Side-chain edits in a minibinder against a DUF971 domain-containing protein

The target is a DUF971 domain-containing protein from the Terrabacteria group, or possibly one domain of it: MKGSSRPVAFDARDRTTAVDLRRVGDKALEVDWKDGSTSVIGLWLIRVSCGCAVCCNELTGEPLLDPDTVPLDIRANRIAPVGNYAITFEWSDGHDTGIYPWELIRELAD

The starting design is a minibinder of 63 residues: SFSLDFYFEDFDEFLEYMEKQLKRKFRRAKRKGNERKARFYERLYRIVKRKKREILLKYRERN

Predicted complex (target, then binder):
């Protein structure tokens, strides 16, 4: 441990508890987290990180989606919550089966 | 939208942001020894870098 450290918050889940979500143009999202921080994540990065059964081998976790087939200017035609733990998208490439936990969104943003 | 040239300028800034983000993620994955994640982010980085170059070349050819 370095010579300085911050106290660990008892509610570490605040890092992955979204309190607000906004579009940034048509290519990125901005997320405010309960821990007081804000993230910006590109839509293309979210799309190519999809973990659904079409995009990812459910048993091994290996990607099946070729990221080069996803247009860099992909748009999110719709964004909707999945419970309190995730979001889903209707992508401009027609893909709509992904569920993206807020933990994944935070990891992609970091 | 008003202009395709306006979109390309905004898109270029977005691509630079993504390139930097992906390079950082690649380096972090390498430091943590996560070879699968490092290869994934390196692949994404190379795609973004290539597409950025292709768009820049097409923009120059218009003039």
């Amino acid at each position: 441990m370095k010579g300085s450290s911050r106290p660990v918050a008892f509610d570490a889940r605040d890092r992955t508890t979204a309190v607000d979500l906004r579009r940034v143009g048509d290519k990125a999202l901005e997320v405010d987290w309960k821990d007081g921080s804000t993230s910006v994540i590109g839509l293309w990065l979210i799309r190519v990180s999809c973990g659904c059964a079409v995009c990812c081998n459910e048993l091994t976790g290996e990607p099946l989606l070729d990221p080069d087939t996803v247009p860099l200017d992909i748009r999110a035609n719709r964004i909707a919550p999945v419970g309190n733990y995730a979001i889903t998208f209707e992508w401009s490439d027609g893909h709509d089966t992904g569920i993206y936990p807020w933990e994944l969104i935070r990891e992609l943003a970091d | 939208s008003f202009s395709l040239d306006f979109y390309f300028e905004d898109f270029d800034e977005f691509l630079e942001y993504m390139e930097k983000q992906l390079k950082r993620k690649f380096r972090r994955a390498k430091r943590k020894g996560n070879e699968r994640k490092a290869r994934f982010y390196e692949r994404l980085y190379r795609i973004v870098k290539r597409k950025k170059r292709e768009i820049l070349l097409k923009y120059r050819e218009r003039n």

The target site has a nonpolar patch that includes helical residues W44, L45, V48 and L108 and loop residues P67 and L72. Around it lie the target's strand residues K27 and V40 to G42, and its acidic D66, D68 and E107. The binder meets this surface with two helices. Helix 1 supplies F11, F14, Y17, M18 and K25, while helix 2 sets L44, I47 and V48 against target W44 and pairs basic side chains with the target's acids.

All structures and binding effects described here are computed, and none are measured. Each variant is compared with the parent sequence, meaning the best design so far, and every edit is in the binder.

1. R43H and L44S change neighbors on helix 2. Binder R43 forms a salt bridge with target D66 and rests on target P67, while binder L44 sits against target W44, V48 and P67. The variant ranks far worse. It cannot be placed reliably on the target, so its contacts are unknown. Losing the ion pair and putting a small polar serine on a nonpolar patch are both plausible causes.

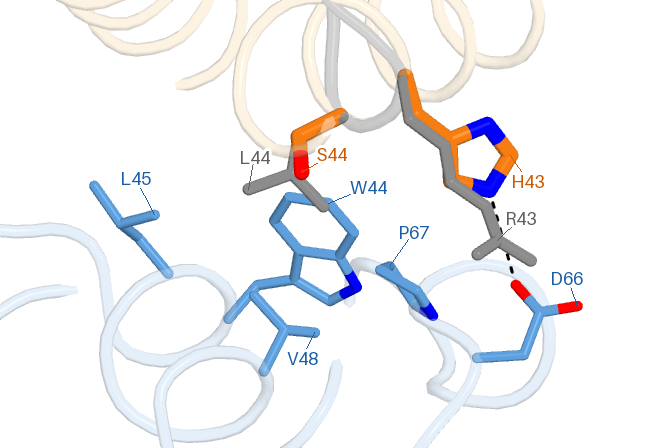
R43H and L44S, with old side chains in gray, new ones in orange, and target W44, V48, D66 and P67 in blue. Dashes in these pictures mark polar contacts in a single prediction; a bond that most other predictions lack is treated as absent in the text.

2. F11Y, F40Y and L44Y introduce tyrosines. Binder F11 touches target K27, L72 and D73, binder F40 touches target V48, and binder L44 lies on the patch around target W44. Computed binding goes down sharply, and no dependable binding mode emerges. A larger, more polar ring may fit poorly at position 44, although the other edits could also be responsible.

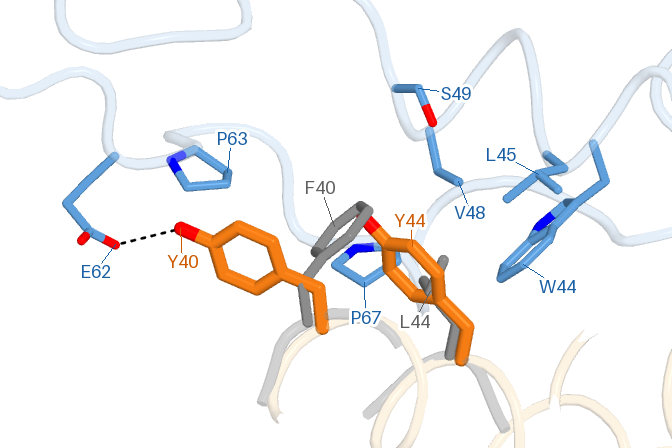
L44Y and F40Y beside target W44, V48, S49 and P67.

3. R50Y replaces a helix 2 arginine that forms a salt bridge with target D68. The variant ranks about the same, and the parent sequence stays. The tyrosine finds no lasting contact with the target, which suggests that this ion pair adds little. Salt bridges open to water often contribute only modestly.

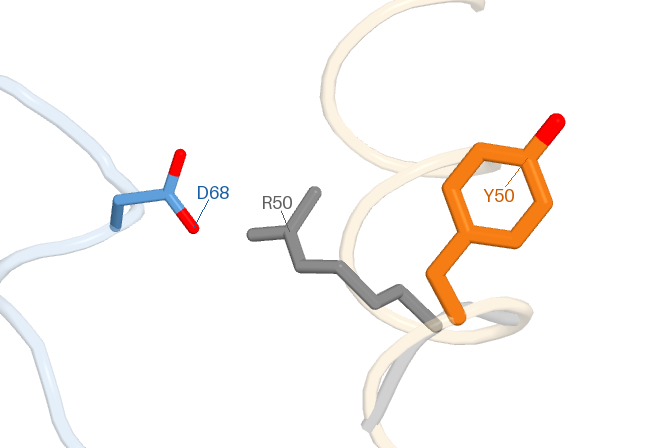
R50Y with target D68.

4. I47Y changes a helix 2 isoleucine that nestles against target W44, P67 and D68. This edit is predicted to diminish binding greatly, and the model gives no trustworthy arrangement of the complex. Because the edit stands alone, the loss belongs to position 47. The space probably suits a compact, branched side chain and cannot hold a phenol ring.

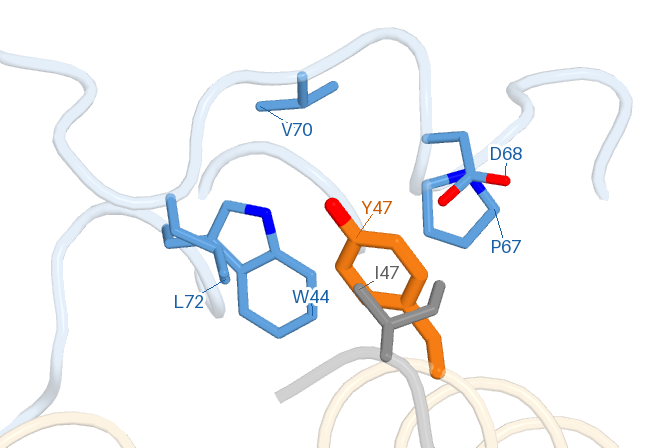
I47Y among target W44, P67, D68, V70 and L72.

5. L15V, L22F and R50E come together. On helix 1, L15 grazes target L72 and L22 grazes target W44 and L45, while binder R50 pairs with target D68. The modelled interface deteriorates. Binder F22 presses more fully on target W44 and L45, but V15 and E50 hold no contacts and the binder shifts. Its Y17 leaves target V40, and its K25 loses a hydrogen bond to target E107. The bulkier ring may displace helix 1, or the glutamate may be repelled by target D68.

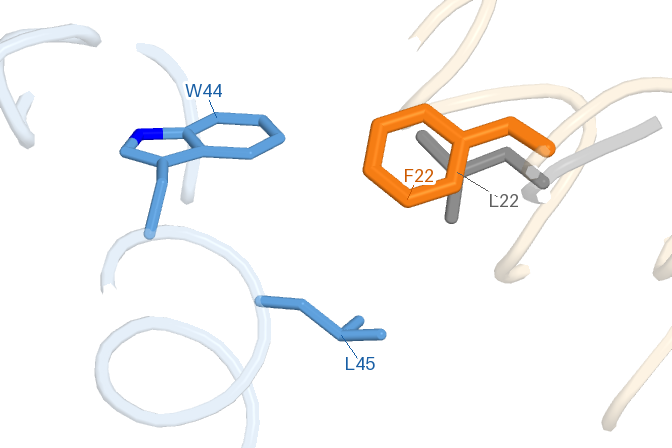
L22F next to target W44 and L45.

6. M18W enlarges a helix 1 residue that lies against target W44. The variant ranks worse. The new tryptophan meets target G42 and L45 instead, while binder F11 loses its packing with target K27, and binder Y17 with target V40. The rigid indole seems too large for the methionine's place and probably unsettles the rest of the helix.

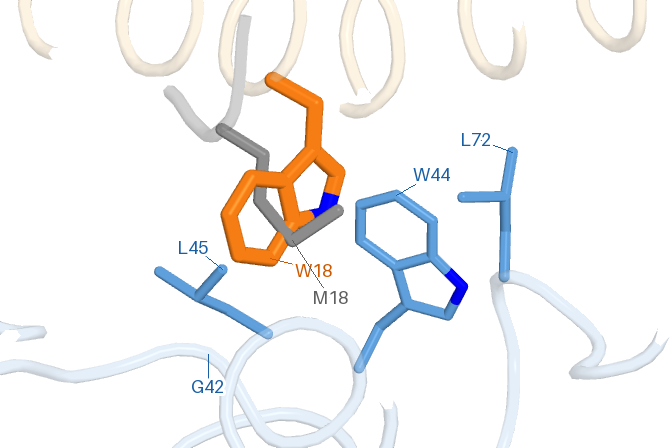
M18W with target G42, W44, L45 and L72.

7. L15V, L22D and K51A affect both helices. Binder L15 lightly touches target L72, binder L22 lightly touches target W44 and L45, and binder K51 leans on target L72. Computed binding goes down steeply, leaving no reliable complex to inspect. An aspartate beside nonpolar target residues is a likely liability, and alanine may be too short to reach target L72, but neither effect is isolated.

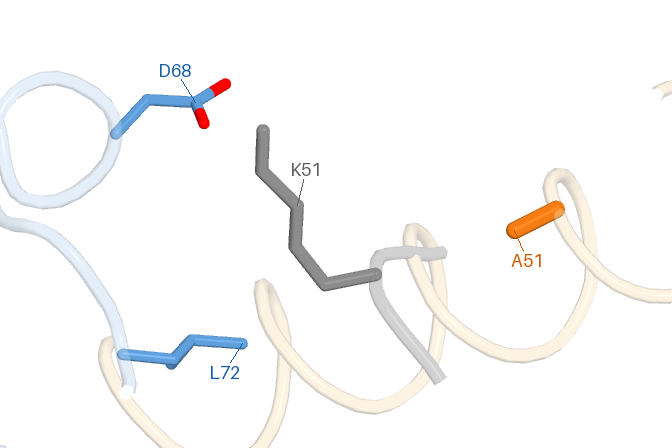
K51A near target D68 and L72, with the variant laid onto the pose of the parent sequence.

8. Y7H changes a loop residue with no stable target contact, and F14Y adds a hydroxyl to a helix 1 ring that rests on target K27. The modelled interface improves, and this variant becomes the parent sequence. Binder Y14 keeps that packing, adds target G42, and hydrogen bonds to the backbone of target K27 and W44. Binder H7 only brushes target V24 and G25. Elsewhere, binder K25 gains a hydrogen bond to target D110, and binder K51 gains a salt bridge and a backbone hydrogen bond with target D68. F14Y is the likelier contributor, since it adds polar bonds without giving up the ring, though it is not tested alone.

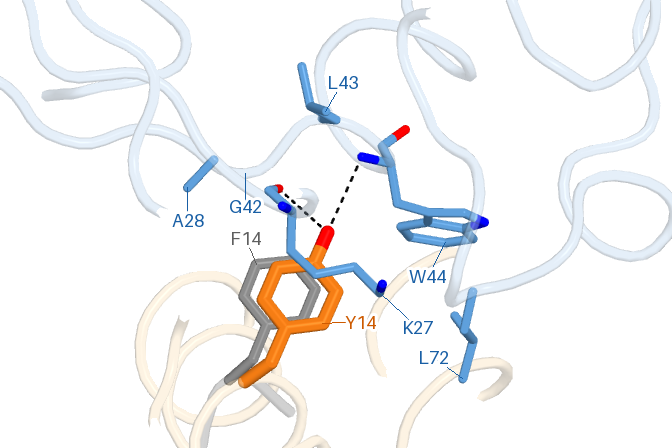
F14Y with target K27, G42, L43 and W44.

9. L15Y replaces a leucine that now sits against target L72. The edit is predicted to diminish binding. The tyrosine still reaches target L72, but binder F11 loses target L72 and D73, and binder Y14 loses target G42. The ring apparently keeps its own contact at the expense of its neighbors.

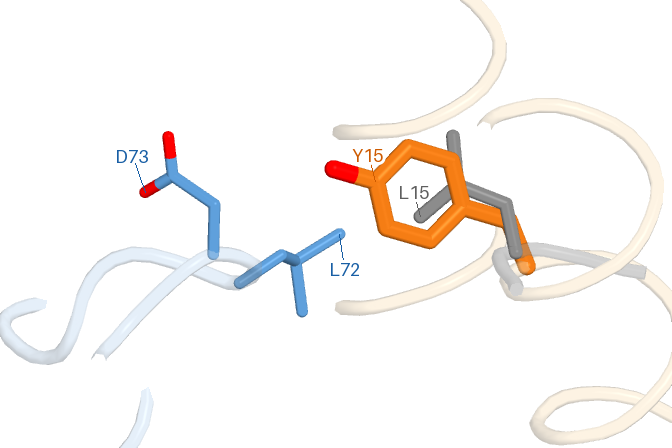
L15Y beside target L72 and D73.

10. L22P changes the leucine that skims target W44 and L45, and F40Y changes the ring resting on target V48. The variant ranks far worse. Binder Y40 hydrogen bonds to the backbone of target V48, while binder P22 makes no steady contact. Helix 1 picks up some new packing, but its Y14 loses the bond to target K27, its F11 leaves target D73, and its L15 leaves target L72. Proline lacks the backbone NH that a helix needs, so distortion is a reasonable guess, although F40Y may share the blame.

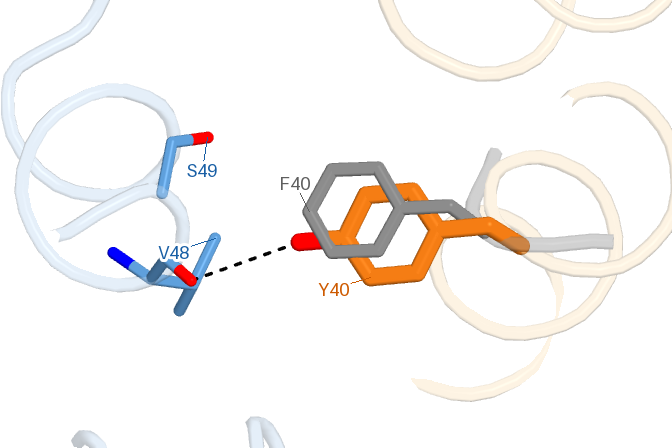
F40Y with target V48 and S49.

11. Y41H and K51N both lie on helix 2. Binder Y41 has slight contact with target E107 and L108, while binder K51 bonds to target D68 and lies along target L72. The modelled interface deteriorates markedly. Binder H41 holds no contact, binder N51 keeps only target L72, and binder Y14 loses its bond to target K27. The shorter side chains may support helix 2 less well, but their separate effects are unknown.

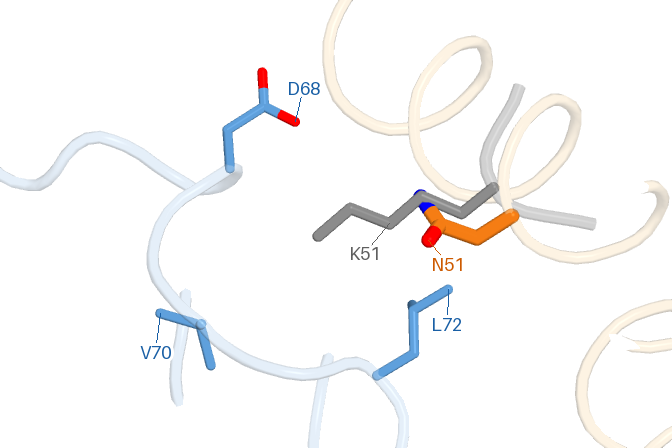
K51N near target D68, V70 and L72.

12. K25L replaces a helix 1 lysine that rests on target L108 and hydrogen bonds to the backbone of target E107, L108 and D110. Computed binding goes up, and the edit joins the parent sequence. The leucine fits against target L45 and L108. Binder Q21 now bonds to the backbone of target L108 and D110, and binder Y17 to that of target G42, although binder L15 and F40 lose some packing. Leucine probably covers this nonpolar spot better, while the glutamine takes over much of the lysine's polar role.

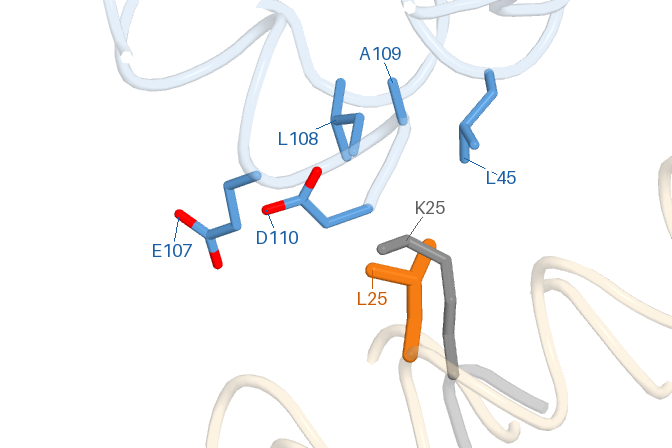
K25L with target L45, E107, L108 and D110.

13. F11R, L15V and Y17W all alter helix 1. Binder F11 and, more faintly, L15 touch target L72, while binder Y17 lies on target I41 and G42 and bonds to the latter's backbone. The variant ranks worse. Binder R11 has no steady partner, and V15 stays marginal. Binder W17 spreads over target V40 to G42 without the hydrogen bond, and binder Q21 loses its bonds to target L108 and D110. Both the lost phenylalanine packing and the lost polar bonds may contribute.

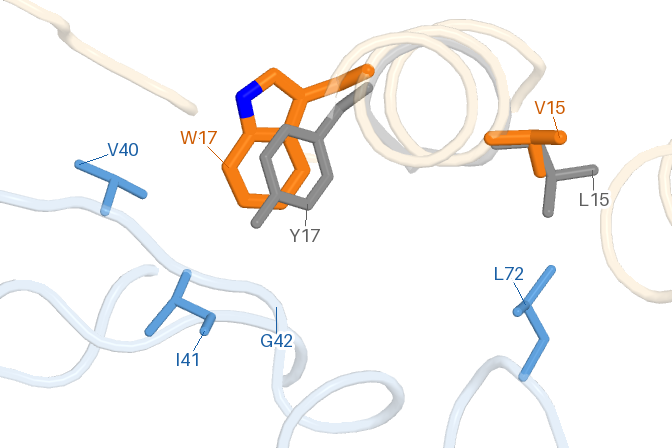
Y17W and L15V with target V40, I41, G42 and L72.

14. L15I, Y17F and Q21A also fall on helix 1. Binder L15 grazes target L72, binder Y17 bonds to target G42, and binder Q21 bonds to the backbone of target L108, A109 and D110. Computed binding is essentially unchanged, so the parent sequence is kept. Those hydrogen bonds disappear, and binder A21 only brushes target L45, but binder I15 settles against target L72 and binder F17 against target V40 and I41. Either the packing offsets the loss, or the bonds are worth little.

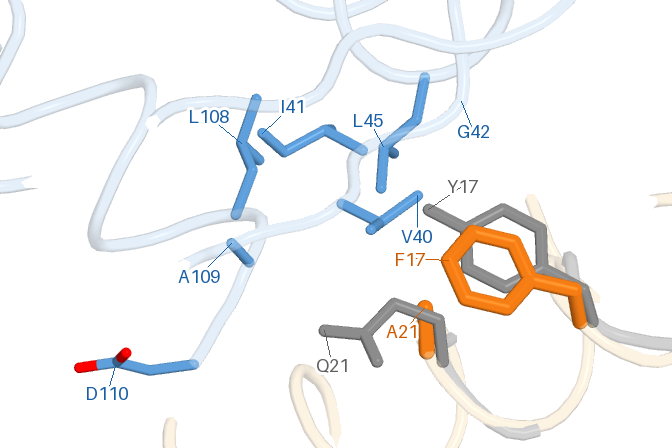
Y17F and Q21A with target V40 to G42, L45, and L108 to D110.

15. F6V, M18L and K51E touch a loop and both helices. Binder F6 has no stable target contact, binder M18 lies on target W44 and L45, and binder K51 at this stage only leans on target L72. Together the edits are predicted to boost binding, and all three enter the parent sequence. Binder V6 reaches target V40, binder L18 keeps target W44, and binder E51 keeps target L72. Binder Y14 also gains a bond to the backbone of target L43. The new loop contact or a neater fit of leucine could explain the gain, and a positive charge at position 51 appears dispensable here.

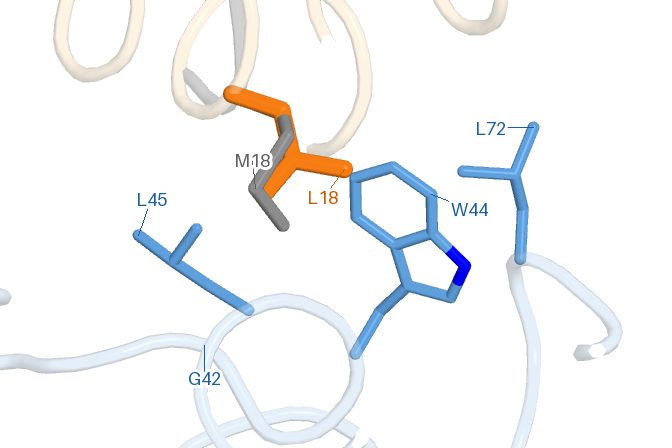
M18L with target G42, W44, L45 and L72.

16. F2N and S3N change loop residues near the binder's N terminus, neither in steady contact with the target. The ranking hardly moves, and the edits are not carried forward. Neither asparagine engages the target, which probably explains the indifference, although binder Y41 regains contact with target L108.

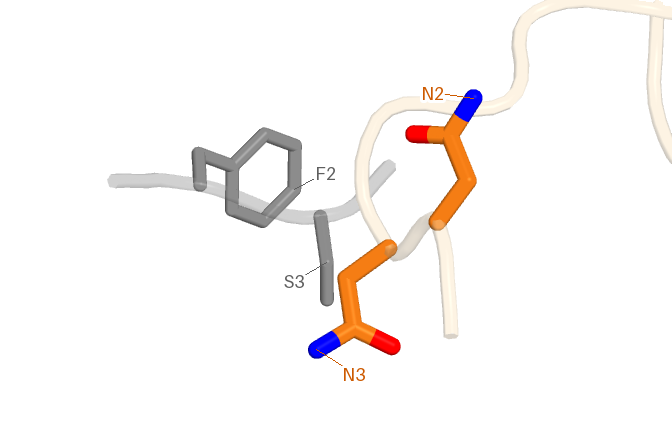
F2N and S3N, with no target residue close enough to be drawn.

The best design is variant 15, which carries F6V, Y7H, F14Y, M18L, K25L and K51E. It ranks far better than the start, and its interface is predicted with confidence.

Its sequence is: SFSLDVHFEDFDEYLEYLEKQLKRLFRRAKRKGNERKARFYERLYRIVKREKREILLKYRERN

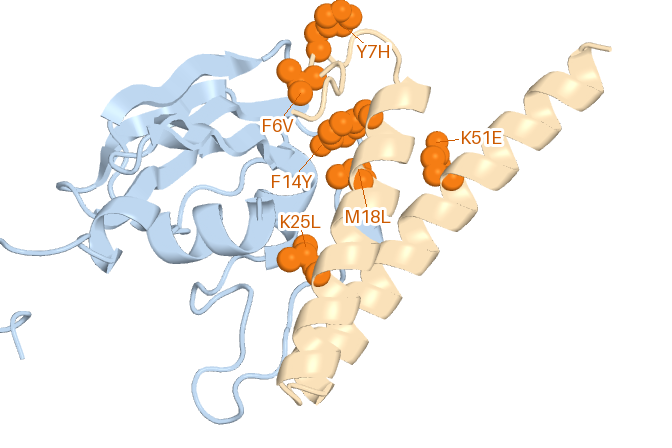
The whole final complex, with the target in pale blue, the binder in pale orange, and side chains that differ from the start as orange spheres.

The predictions favor a core of medium-sized aliphatic side chains. Binder L18, L44, I47 and V48 surround target W44, and binder L25 covers target L45 and L108. Single edits support isoleucine over tyrosine at position 47, methionine over tryptophan at 18, and leucine over lysine at 25. The case for leucine at 18 and 44 rests on combined edits.

Aromatic rings are favored beside this core. Binder F11 lies on target K27, L72 and D73, binder Y17 follows the target strand at I41 and G42, and a tyrosine at binder position 14 offers both packing and hydrogen bonds to the target backbone. Binder V6 adds a small nonpolar contact with target V40.

Some polar contacts look more negotiable, since the salt bridge of binder R50 and the hydrogen bonds of binder Y17 and Q21 vanish in variants that rank about the same. The salt bridges from binder K37 and R43 to target E107 and D66 remain, but are never tested alone.

The predictions argue against large rings at binder positions 15, 18 and 47. With less certainty, because the edits come in groups, they also disfavor serine or tyrosine at 44, tyrosine at 40, arginine or tyrosine at 11, short side chains at 51, and proline, aspartate or phenylalanine at 22.